A nanobody against a Geodermatophilus DUF6318 domain protein

The starting design is a 126-residue nanobody that sits on a largely helical face of a DUF6318 domain-containing protein from Geodermatophilus. All structures and binding effects here come from computation, not measurement.

Target sequence: MGRAARTAAALVVATAALAGCSEAEPASETLPSTSAQAAPTTEALPPLGPADFPMPPEARQKTPAGAVEFTRYYMALGNHIATGPLDPEPLLELSNGCNTCQMVVDSYAADRTAGYMYGPSTYTFAESGPAMIEGDTAAVGFIYAESALTVYRPNGEVVQERSAAATGTLQSGAQLTWDAERVTWLVQILTVG

Starting nanobody: QVQLVESGGGLVQPGGSLRLSCAASGSIFSLSIMGWYRQAPGKQRELVAHITASGSTNYADSVKGRFTISRDNAKNTVYLQMNSLKPEDTAVYYCNEERLKGGSFGRIGNPEVISWGQGTQVTVSS

Backbone model:
Amino acid sequence: MGRAARTAAALVVATAALAGCSEAEPASETLPSTSAQAAPTTEALPPLGPADFPMPPEARQKTPAGAVEFTRYYMALGNHIATGPLDPEPLLELSNGCNTCQMVVDSYAADRTAGYMYGPSTYTFAESGPAMIEGDTAAVGFIYAESALTVYRPNGEVVQERSAAATGTLQSGAQLTWDAERVTWLVQILTVG
Amino acid sequence: QVQLVESGGGLVQPGGSLRLSCAASGSIFSLSIMGWYRQAPGKQRELVAHITASGSTNYADSVKGRFTISRDNAKNTVYLQMNSLKPEDTAVYYCNEERLKGGSFGRIGNPEVISWGQGTQVTVSS
Repeated sequence: MGRAARTAAALVVATAALAGCSEAEPASETLPSTSAQAAPTTEALPPLGPADFPMPPEARQKTPAGAVEFTRYYMALGNHIATGPLDPEPLLELSNGCNTCQMVVDSYAADRTAGYMYGPSTYTFAESGPAMIEGDTAAVGFIYAESALTVYRPNGEVVQERSAAATGTLQSGAQLTWDAERVTWLVQILTVG
Repeated sequence: QVQLVESGGGLVQPGGSLRLSCAASGSIFSLSIMGWYRQAPGKQRELVAHITASGSTNYADSVKGRFTISRDNAKNTVYLQMNSLKPEDTAVYYCNEERLKGGSFGRIGNPEVISWGQGTQVTVSS
């Protein structure tokens, strides 16, 4: 199987310090396979997120805590992108049909094209209780706030029409869907304020 | 300054179709979210549809599947194709331009309104 291969693997083979191997895997006479469906494997997880801001393993768990950590990471990623060259593609890649996510992606891309730069800003994220999971979806509630944002031209002049005051605290939420193939959540609906 | 002019409204029977146009005089800012809103007598103005500069769309539940928003950036025009019209679609329809302040999550729920059109009447009468 594609992501498969075999874990079987894991094996490989491991073999060395043996004794323990005993049996490693007593191999198990019936490898049926009938039994191992969709097993999670560490050796099959390619990294997600940009290389300078990778997704932590806690966010890659199909659990209420993992849904919260994914949402925390997603909001942090957007703020991380704001401190650099405004490359928003990772936000799009970790979403699925999320119109508000696309609005942020479009806004970063347009500011990048205009050559604008963002001044320092901060944000806060506080979870509002445990996420609720139903099948392959999760609902995550959180309180979010951003500081004021000043936008500059390359020559240092302020772009008033793009600059914004601090938001104050905003009651927020995300609906996530689980992508078993990449072993991650994806944002499907995002509401901030 | 952008001025927005709606056209294409009129009287139509239930089940009919209309296509609204909103022509912008002036350049459409590359960050603009163009929208259609409507206001029925005695009610508050409500969102019908938005379209982003990249073409991503969002619709009110009451019109999803019946209305289609589109934009033609070369003509500085946004359209609303309205099919399967119902009496409850009767309203004055307004086009607007909205813009996010610098591209952050904290402002996606409150885009800044830059301008409104004067409105065009749509009447669906049985």

Numbering runs sequentially along each chain, with no antibody scheme, and residues belong to the nanobody unless marked as the target's. CDR3 makes most of the contacts. Phe105 lies among target Tyr74, Met75, Val104 and their neighbours, while Ser104, the Gly106 backbone and Arg107 all engage target Glu146. In CDR2, Thr52 and Ser54 hydrogen bond to target Asp106. Each mutant is built on, and compared with, the best design so far, which I call the reference.

The first mutant, with Thr52Ser, Ser56Ala, Phe105Leu and Pro111Leu, is predicted to associate more readily than the start. Ser52 keeps the hydrogen bond to target Asp106, and Ala56 rests against target Asn99 and Gln102, which serine only grazed. Leu105 fills less of the hydrophobic pocket than the ring did but holds on to target Tyr74, Met75 and Val104. Position 111 has no lasting contact either way. The credit cannot be divided, and all four changes enter the reference.

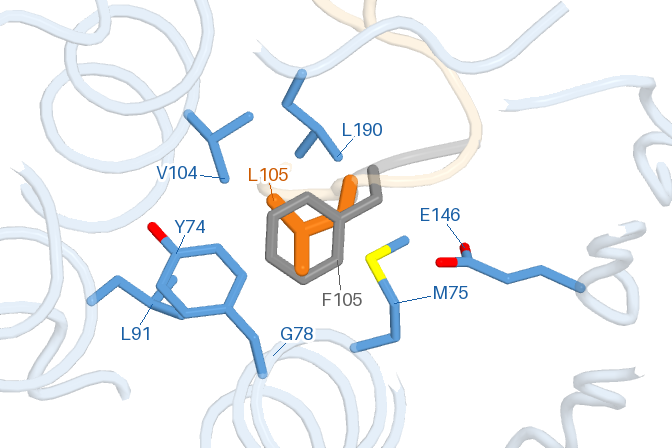
Phe105Leu near target Tyr74, Met75 and Val104, with the old side chain gray, the new one orange and target residues blue. Here and below, any dashes link polar atoms that lie close in one sampled model; the discussion ignores those that don't recur across predictions.

As for Gly103Trp with Arg107Tyr, predicted binding ends up far worse, and the complex cannot be placed reliably. Gly103 had a backbone hydrogen bond to target Tyr118, and Arg107 a salt bridge to target Glu146 plus hydrogen bonds to the backbone of target Ser147 and Ala165. Tyrosine cannot make that salt bridge and tryptophan may be too bulky, so either could be responsible.

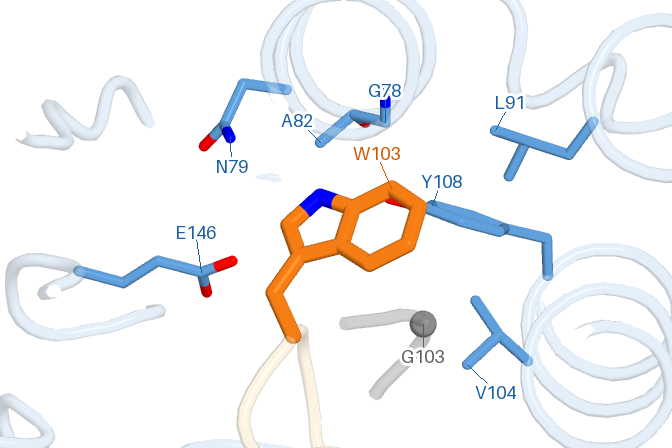
Gly103Trp overlaid on the reference pose, near target Val104, Tyr108 and Glu146.

Here's what Arg99Tyr, Gly103Asp, Ser104Asn and Arg107Tyr do together: they sharply lower predicted affinity, leaving no dependable pose. Arg99 only brushed target Arg162, but Ser104 and Arg107 both bonded to target Glu146. Removing a positive charge and adding a negative one probably suits this acidic spot poorly.

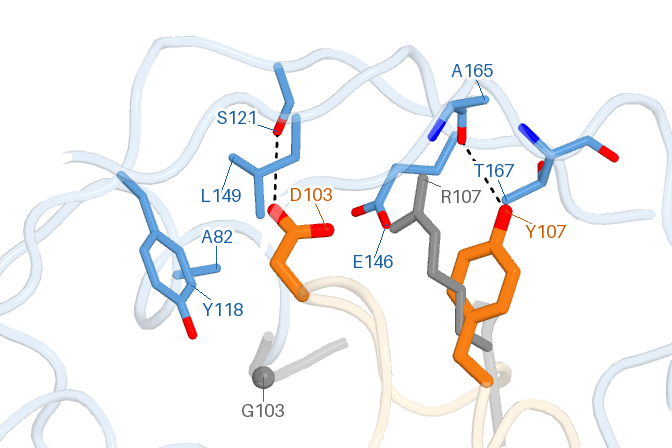
Arg107Tyr and Gly103Asp near target Tyr118, Glu146 and Ala165.

The computed effect of Lys101Phe, Ser104Val, Gly106Lys and Glu112His is a large decrease in binding, with the pose uncertain. Valine lacks the hydroxyl that Ser104 offered target Glu146, and lysine may crowd the turn where the Gly106 backbone meets that same residue. Lys101 had touched target Ser163 and Ala164, whereas Glu112 hardly reached the target.

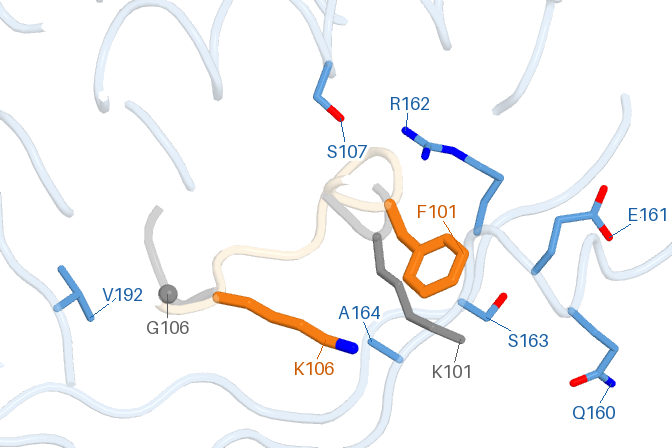
Gly106Lys and Lys101Phe overlaid on the reference pose, near target Arg162, Ala164 and Val192.

With Ser104Pro and Leu105Thr, predicted binding suffers badly and no convincing complex forms. Proline gives up the side-chain hydrogen bond to target Glu146 and restricts the backbone. Threonine is shorter and more polar than leucine, and likely a poor match for target Tyr74, Met75 and Val104.

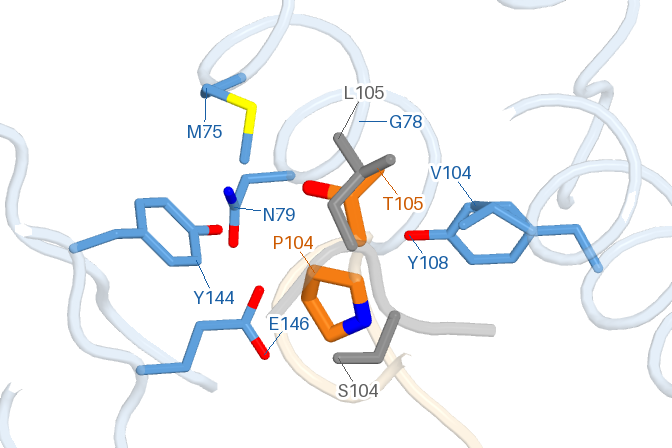
Leu105Thr and Ser104Pro near target Met75, Val104 and Glu146.

The Ser104Arg and Ile108Leu mutant is expected to associate about as readily as the reference. Arg104 forms a salt bridge with target Glu146 and adds hydrogen bonds to target Asn79 and the backbone of target Thr122 and Ser147. However, Arg107 loses its hold on target Ser147 and Thr167, so the arginines may be competing. Leu108 keeps target Thr100 and Val192 while trading target Leu190 for Met103 and Val104. Neither change is kept.

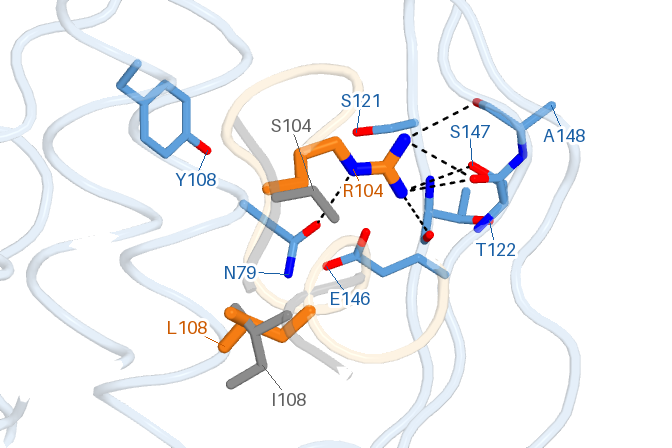
Ser104Arg and Ile108Leu, shown with target Asn79, Thr122, Glu146 and Ser147.

As for Ala56Ser, Leu105Phe, Leu111Pro and Glu112Asp, the binder ends up far worse in the prediction. This mostly undoes the first mutant. Phe105 again reaches target Leu91, Tyr144 and Leu190, but Ser56 draws away from target Asn99, Ile33 loses target Met103, and Leu100 loses target Val104 and Ser107. Neither Pro111 nor Asp112 makes a lasting contact. A fuller pocket apparently does not guarantee a better interface.

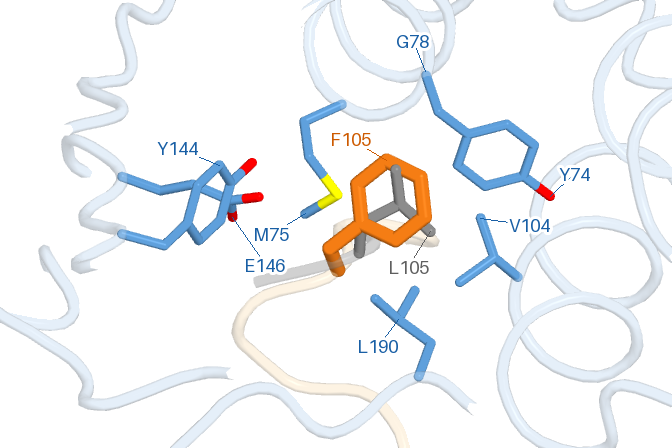
Leu105Phe among target Tyr74, Met75, Tyr144 and Leu190.

Making Ser54Tyr, Ala56Gly, Thr57Val and Leu105Asn lowers modelled affinity steeply, and the nanobody has no settled position. Ser54 had hydrogen bonded to target Asp106, Ala56 lay against target Asn99 and Gln102, and the Thr57 backbone bonded to target Asn99. Besides disturbing CDR2, this mutant offers a polar amide to the hydrophobic pocket, which is probably costly.

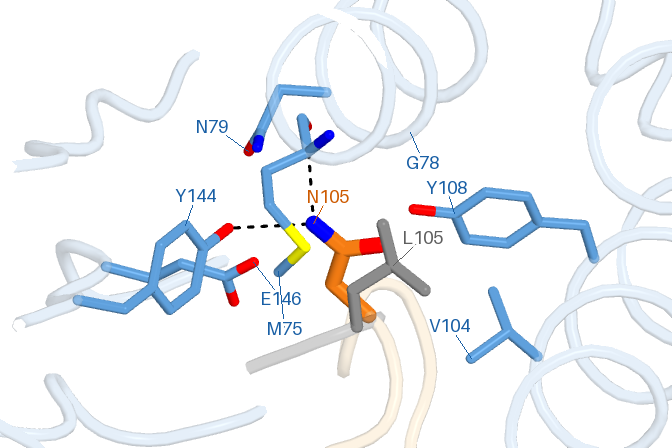
Leu105Asn near target Met75, Val104 and Tyr144.

For Glu98Leu with Gly103Pro, the computed result is a large increase in binding. Where glycine offered a backbone hydrogen bond to target Tyr118, the proline ring nestles against target Ser107, Tyr108 and Tyr118. Ala53 also gains a backbone bond to target Asp106, though Leu100 and Lys101 lose contacts along target Arg162 to Ala164. Covering the tyrosines and stiffening the loop could both help. Residue 98 has no persistent target contact before or after, so any contribution is probably indirect. Both changes join the reference.

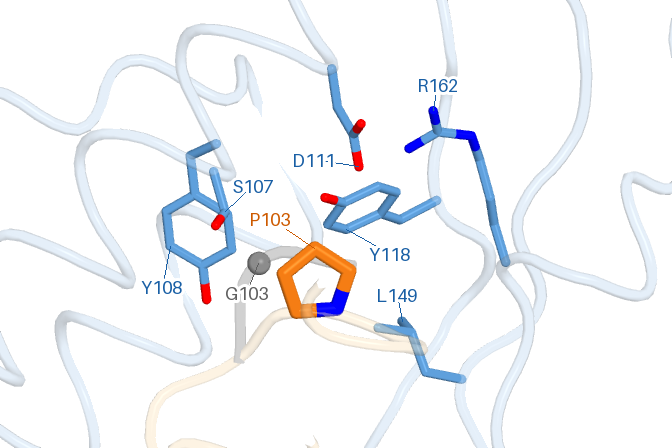
Gly103Pro beside target Ser107, Tyr108 and Tyr118.

On combining Ala53Ser, Pro103Gly, Ser104Thr and Leu105Phe, predicted binding suffers greatly. Gly103 only skims the patch proline covered, and Ser53 loses the backbone bond to target Asp106. Thr104 keeps the bond to target Glu146 and leans on target Tyr108 and Tyr118, and Phe105 spreads further through its pocket, but these gains seem not to compensate.

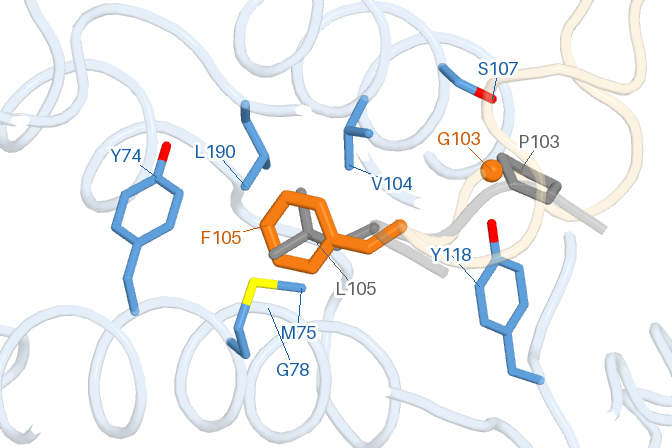
Leu105Phe and Pro103Gly near target Tyr74, Met75, Ser107 and Tyr118.

The mutant carrying Ile33Leu, Pro103Ile, Gly109Arg and Ile114Leu is predicted to associate more readily than the reference. Ile103 retains proline's partners, extends to target Asp111 and makes a backbone hydrogen bond to target Tyr108, suggesting there is room for a branched hydrophobic group. Arg109 adds a contact with target Gly193. Leu33 touches target Met103 as isoleucine did, and residue 114 stays off the interface. All four are carried forward.

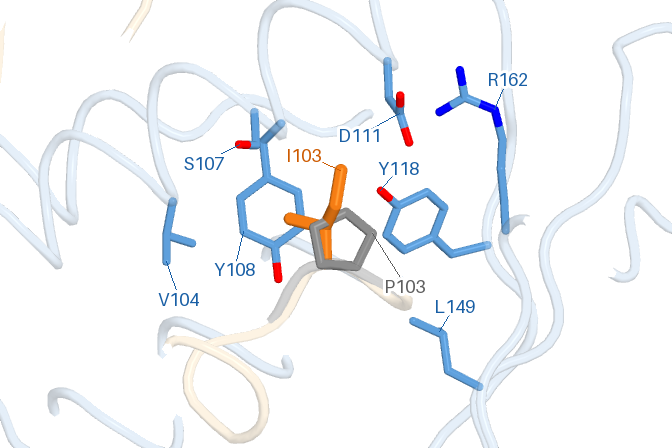
Pro103Ile beside target Ser107, Tyr108, Asp111 and Tyr118.

As for Ser52Tyr, Ser54His, Arg99Tyr and Gly106Tyr, expected binding ends up much worse, with no trustworthy pose. Both serines hydrogen bonded to target Asp106, and the Gly106 backbone to target Glu146, and rings may not fit at such close range. Removing Arg99 could ease repulsion from target Arg162, but any benefit is hidden.

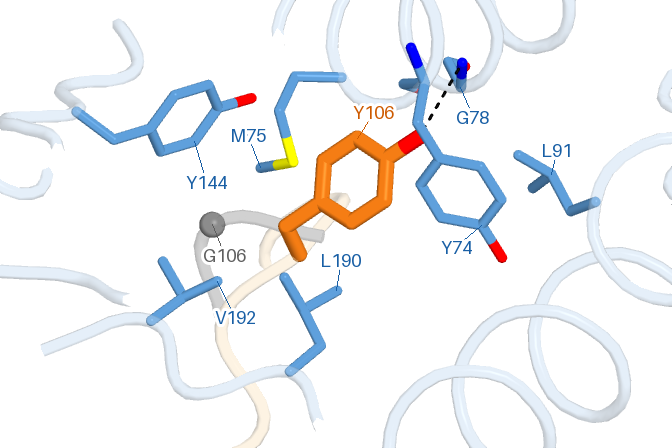
Gly106Tyr near target Tyr74, Met75, Tyr144 and Leu190.

Here's what Ile103Gly and Arg109Gly do: they lower predicted affinity. Gly103 makes only glancing contact with the tyrosine patch, Gly109 no longer reaches target Gly193, and Ile108 slips off target Thr191 and Val192. This suggests that at least one of the two side chains is useful, without showing which.

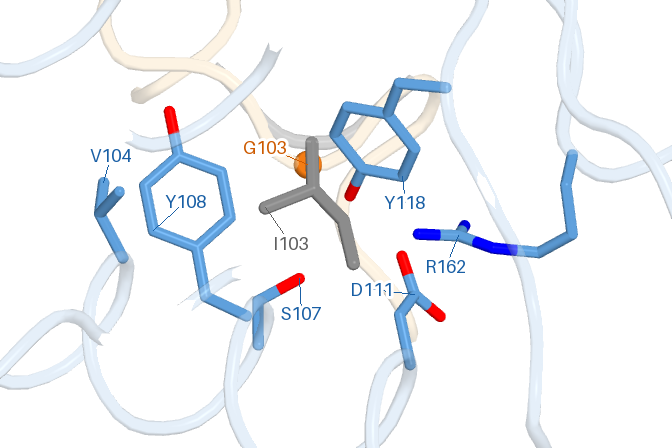
Ile103Gly beside target Ser107, Tyr108, Asp111 and Tyr118.

The computed effect of Leu98Gln with Leu111Tyr is a large decrease in binding, and the pose becomes unreliable. Neither leucine was in steady touch with the target, so the contacts do not explain this. One or both may support the shape of CDR3.

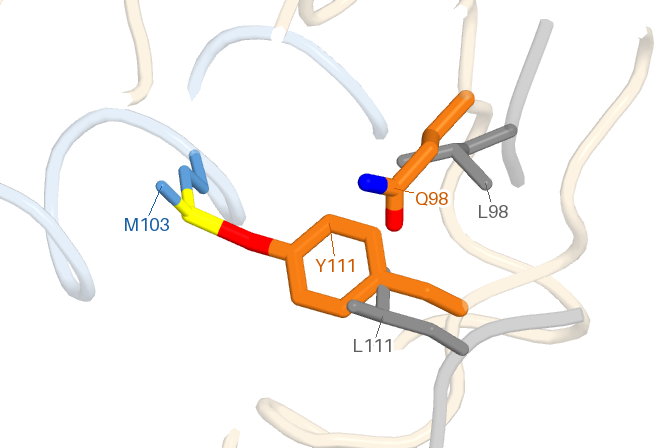
Leu111Tyr and Leu98Gln, shown with target Met103.

With Ser52Thr and Ala56Pro, predicted binding suffers heavily. The contacts give little clue, since Thr52 still bonds to target Asp106 and touches target Met103, and Pro56 still rests on target Asn99 and Gln102. Proline might strain the CDR2 turn, but threonine's share is unknown.

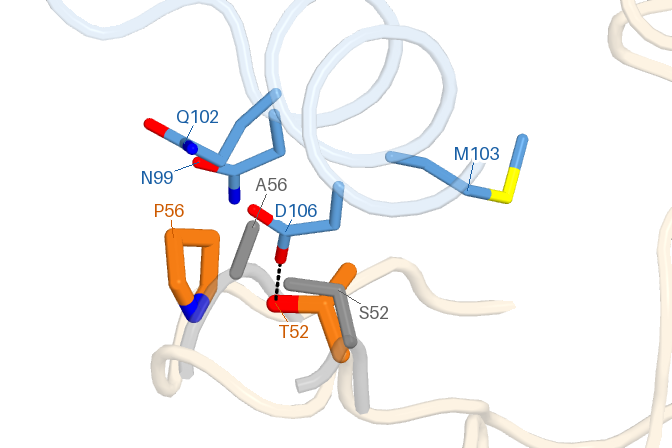
Ser52Thr and Ala56Pro near target Asn99, Gln102, Met103 and Asp106.

The Ser52Tyr, Ile103Gly, Leu105Phe and Ile108Phe mutant is expected to associate far less readily, and it finds no clear pose. It removes the serine bonded to target Asp106 and uncovers the tyrosine patch. It also puts rings where Leu105 met target Met75 and Val104 and where Ile108 met target Thr100, Val104 and Leu190 to Val192, which may overcrowd these adjoining sites.

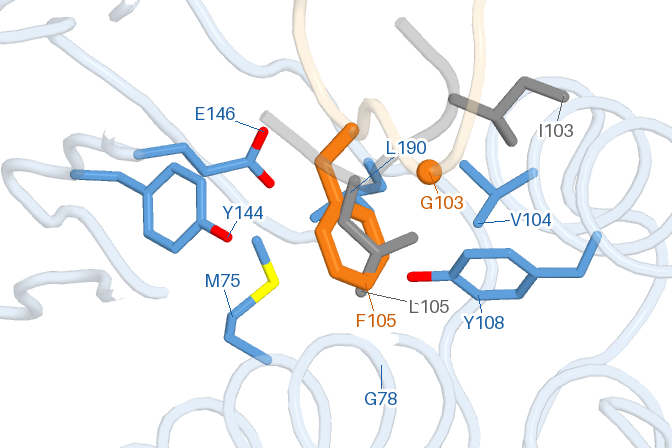
Leu105Phe and Ile103Gly near target Met75, Val104, Tyr108 and Leu190.

As for Leu31Ala, Ala56Ile, Arg99Thr and Leu100Gly, modelled binding ends up far worse, without a credible pose. Leu31 was marginal at the interface and Arg99 sat against the like-charged target Arg162. Likelier causes are the loss of Leu100's contact with target Met103, or isoleucine crowding target Asn99 and Gln102.

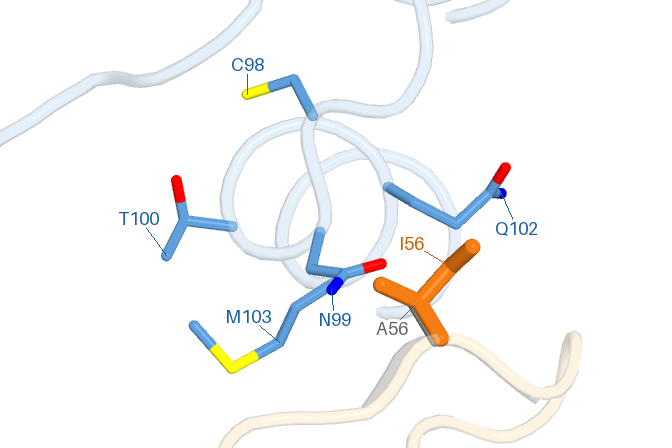
Ala56Ile overlaid on the reference pose, near target Asn99, Thr100 and Gln102.

The best design overall is therefore the reference that gained Ile103 and Arg109. It differs from the start by Ile33Leu, Thr52Ser, Ser56Ala, Glu98Leu, Gly103Ile, Phe105Leu, Gly109Arg, Pro111Leu and Ile114Leu. It is predicted to bind far better than the start, and its interface is modelled with confidence.

Final nanobody: QVQLVESGGGLVQPGGSLRLSCAASGSIFSLSLMGWYRQAPGKQRELVAHISASGATNYADSVKGRFTISRDNAKNTVYLQMNSLKPEDTAVYYCNELRLKGISLGRIRNLEVLSWGQGTQVTVSS

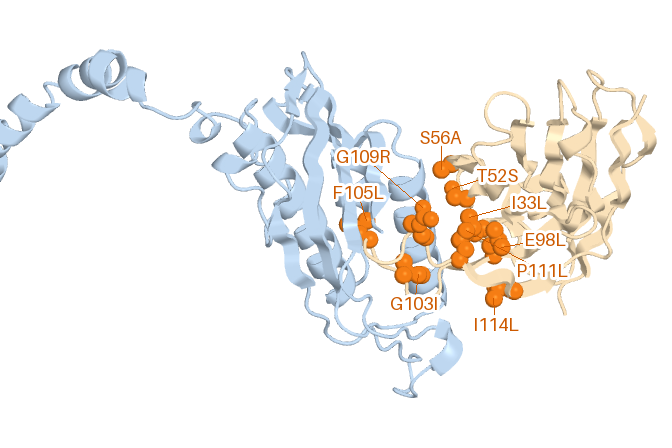
The whole final complex, with the target pale blue, the nanobody pale orange and side chains that differ from the start as orange spheres.

So what does this target want? Every mutant combined changes, so single-position preferences are inferences. The predictions favor medium-sized hydrophobic side chains in CDR3: isoleucine or proline at 103 against target Tyr108 and Tyr118, leucine at 105 against target Tyr74, Met75 and Val104, and isoleucine or leucine at 108 near target Thr100 and Val192. Leu33 and Leu100 cover target Met103. Around target Glu146 they favor a hydrogen-bond donor at 104 (serine, with arginine tolerated), glycine at 106 and arginine at 107. In CDR2 they favor small residues, with Ser52, Ala53 and Ser54 at target Asp106 and Ala56 at target Asn99 and Gln102. Leu98, Arg109 and Leu111 are also worth keeping, though their individual roles are unresolved.

The predictions argue against polar residues at 105, aromatic rings at 52, 54, 106 or 107, proline at 56 and a return to glycine at 103. They also caution against choosing a side chain just because it touches more, since Phe105 filled its pocket more fully than leucine, yet every mutant that restored it was predicted to bind far worse.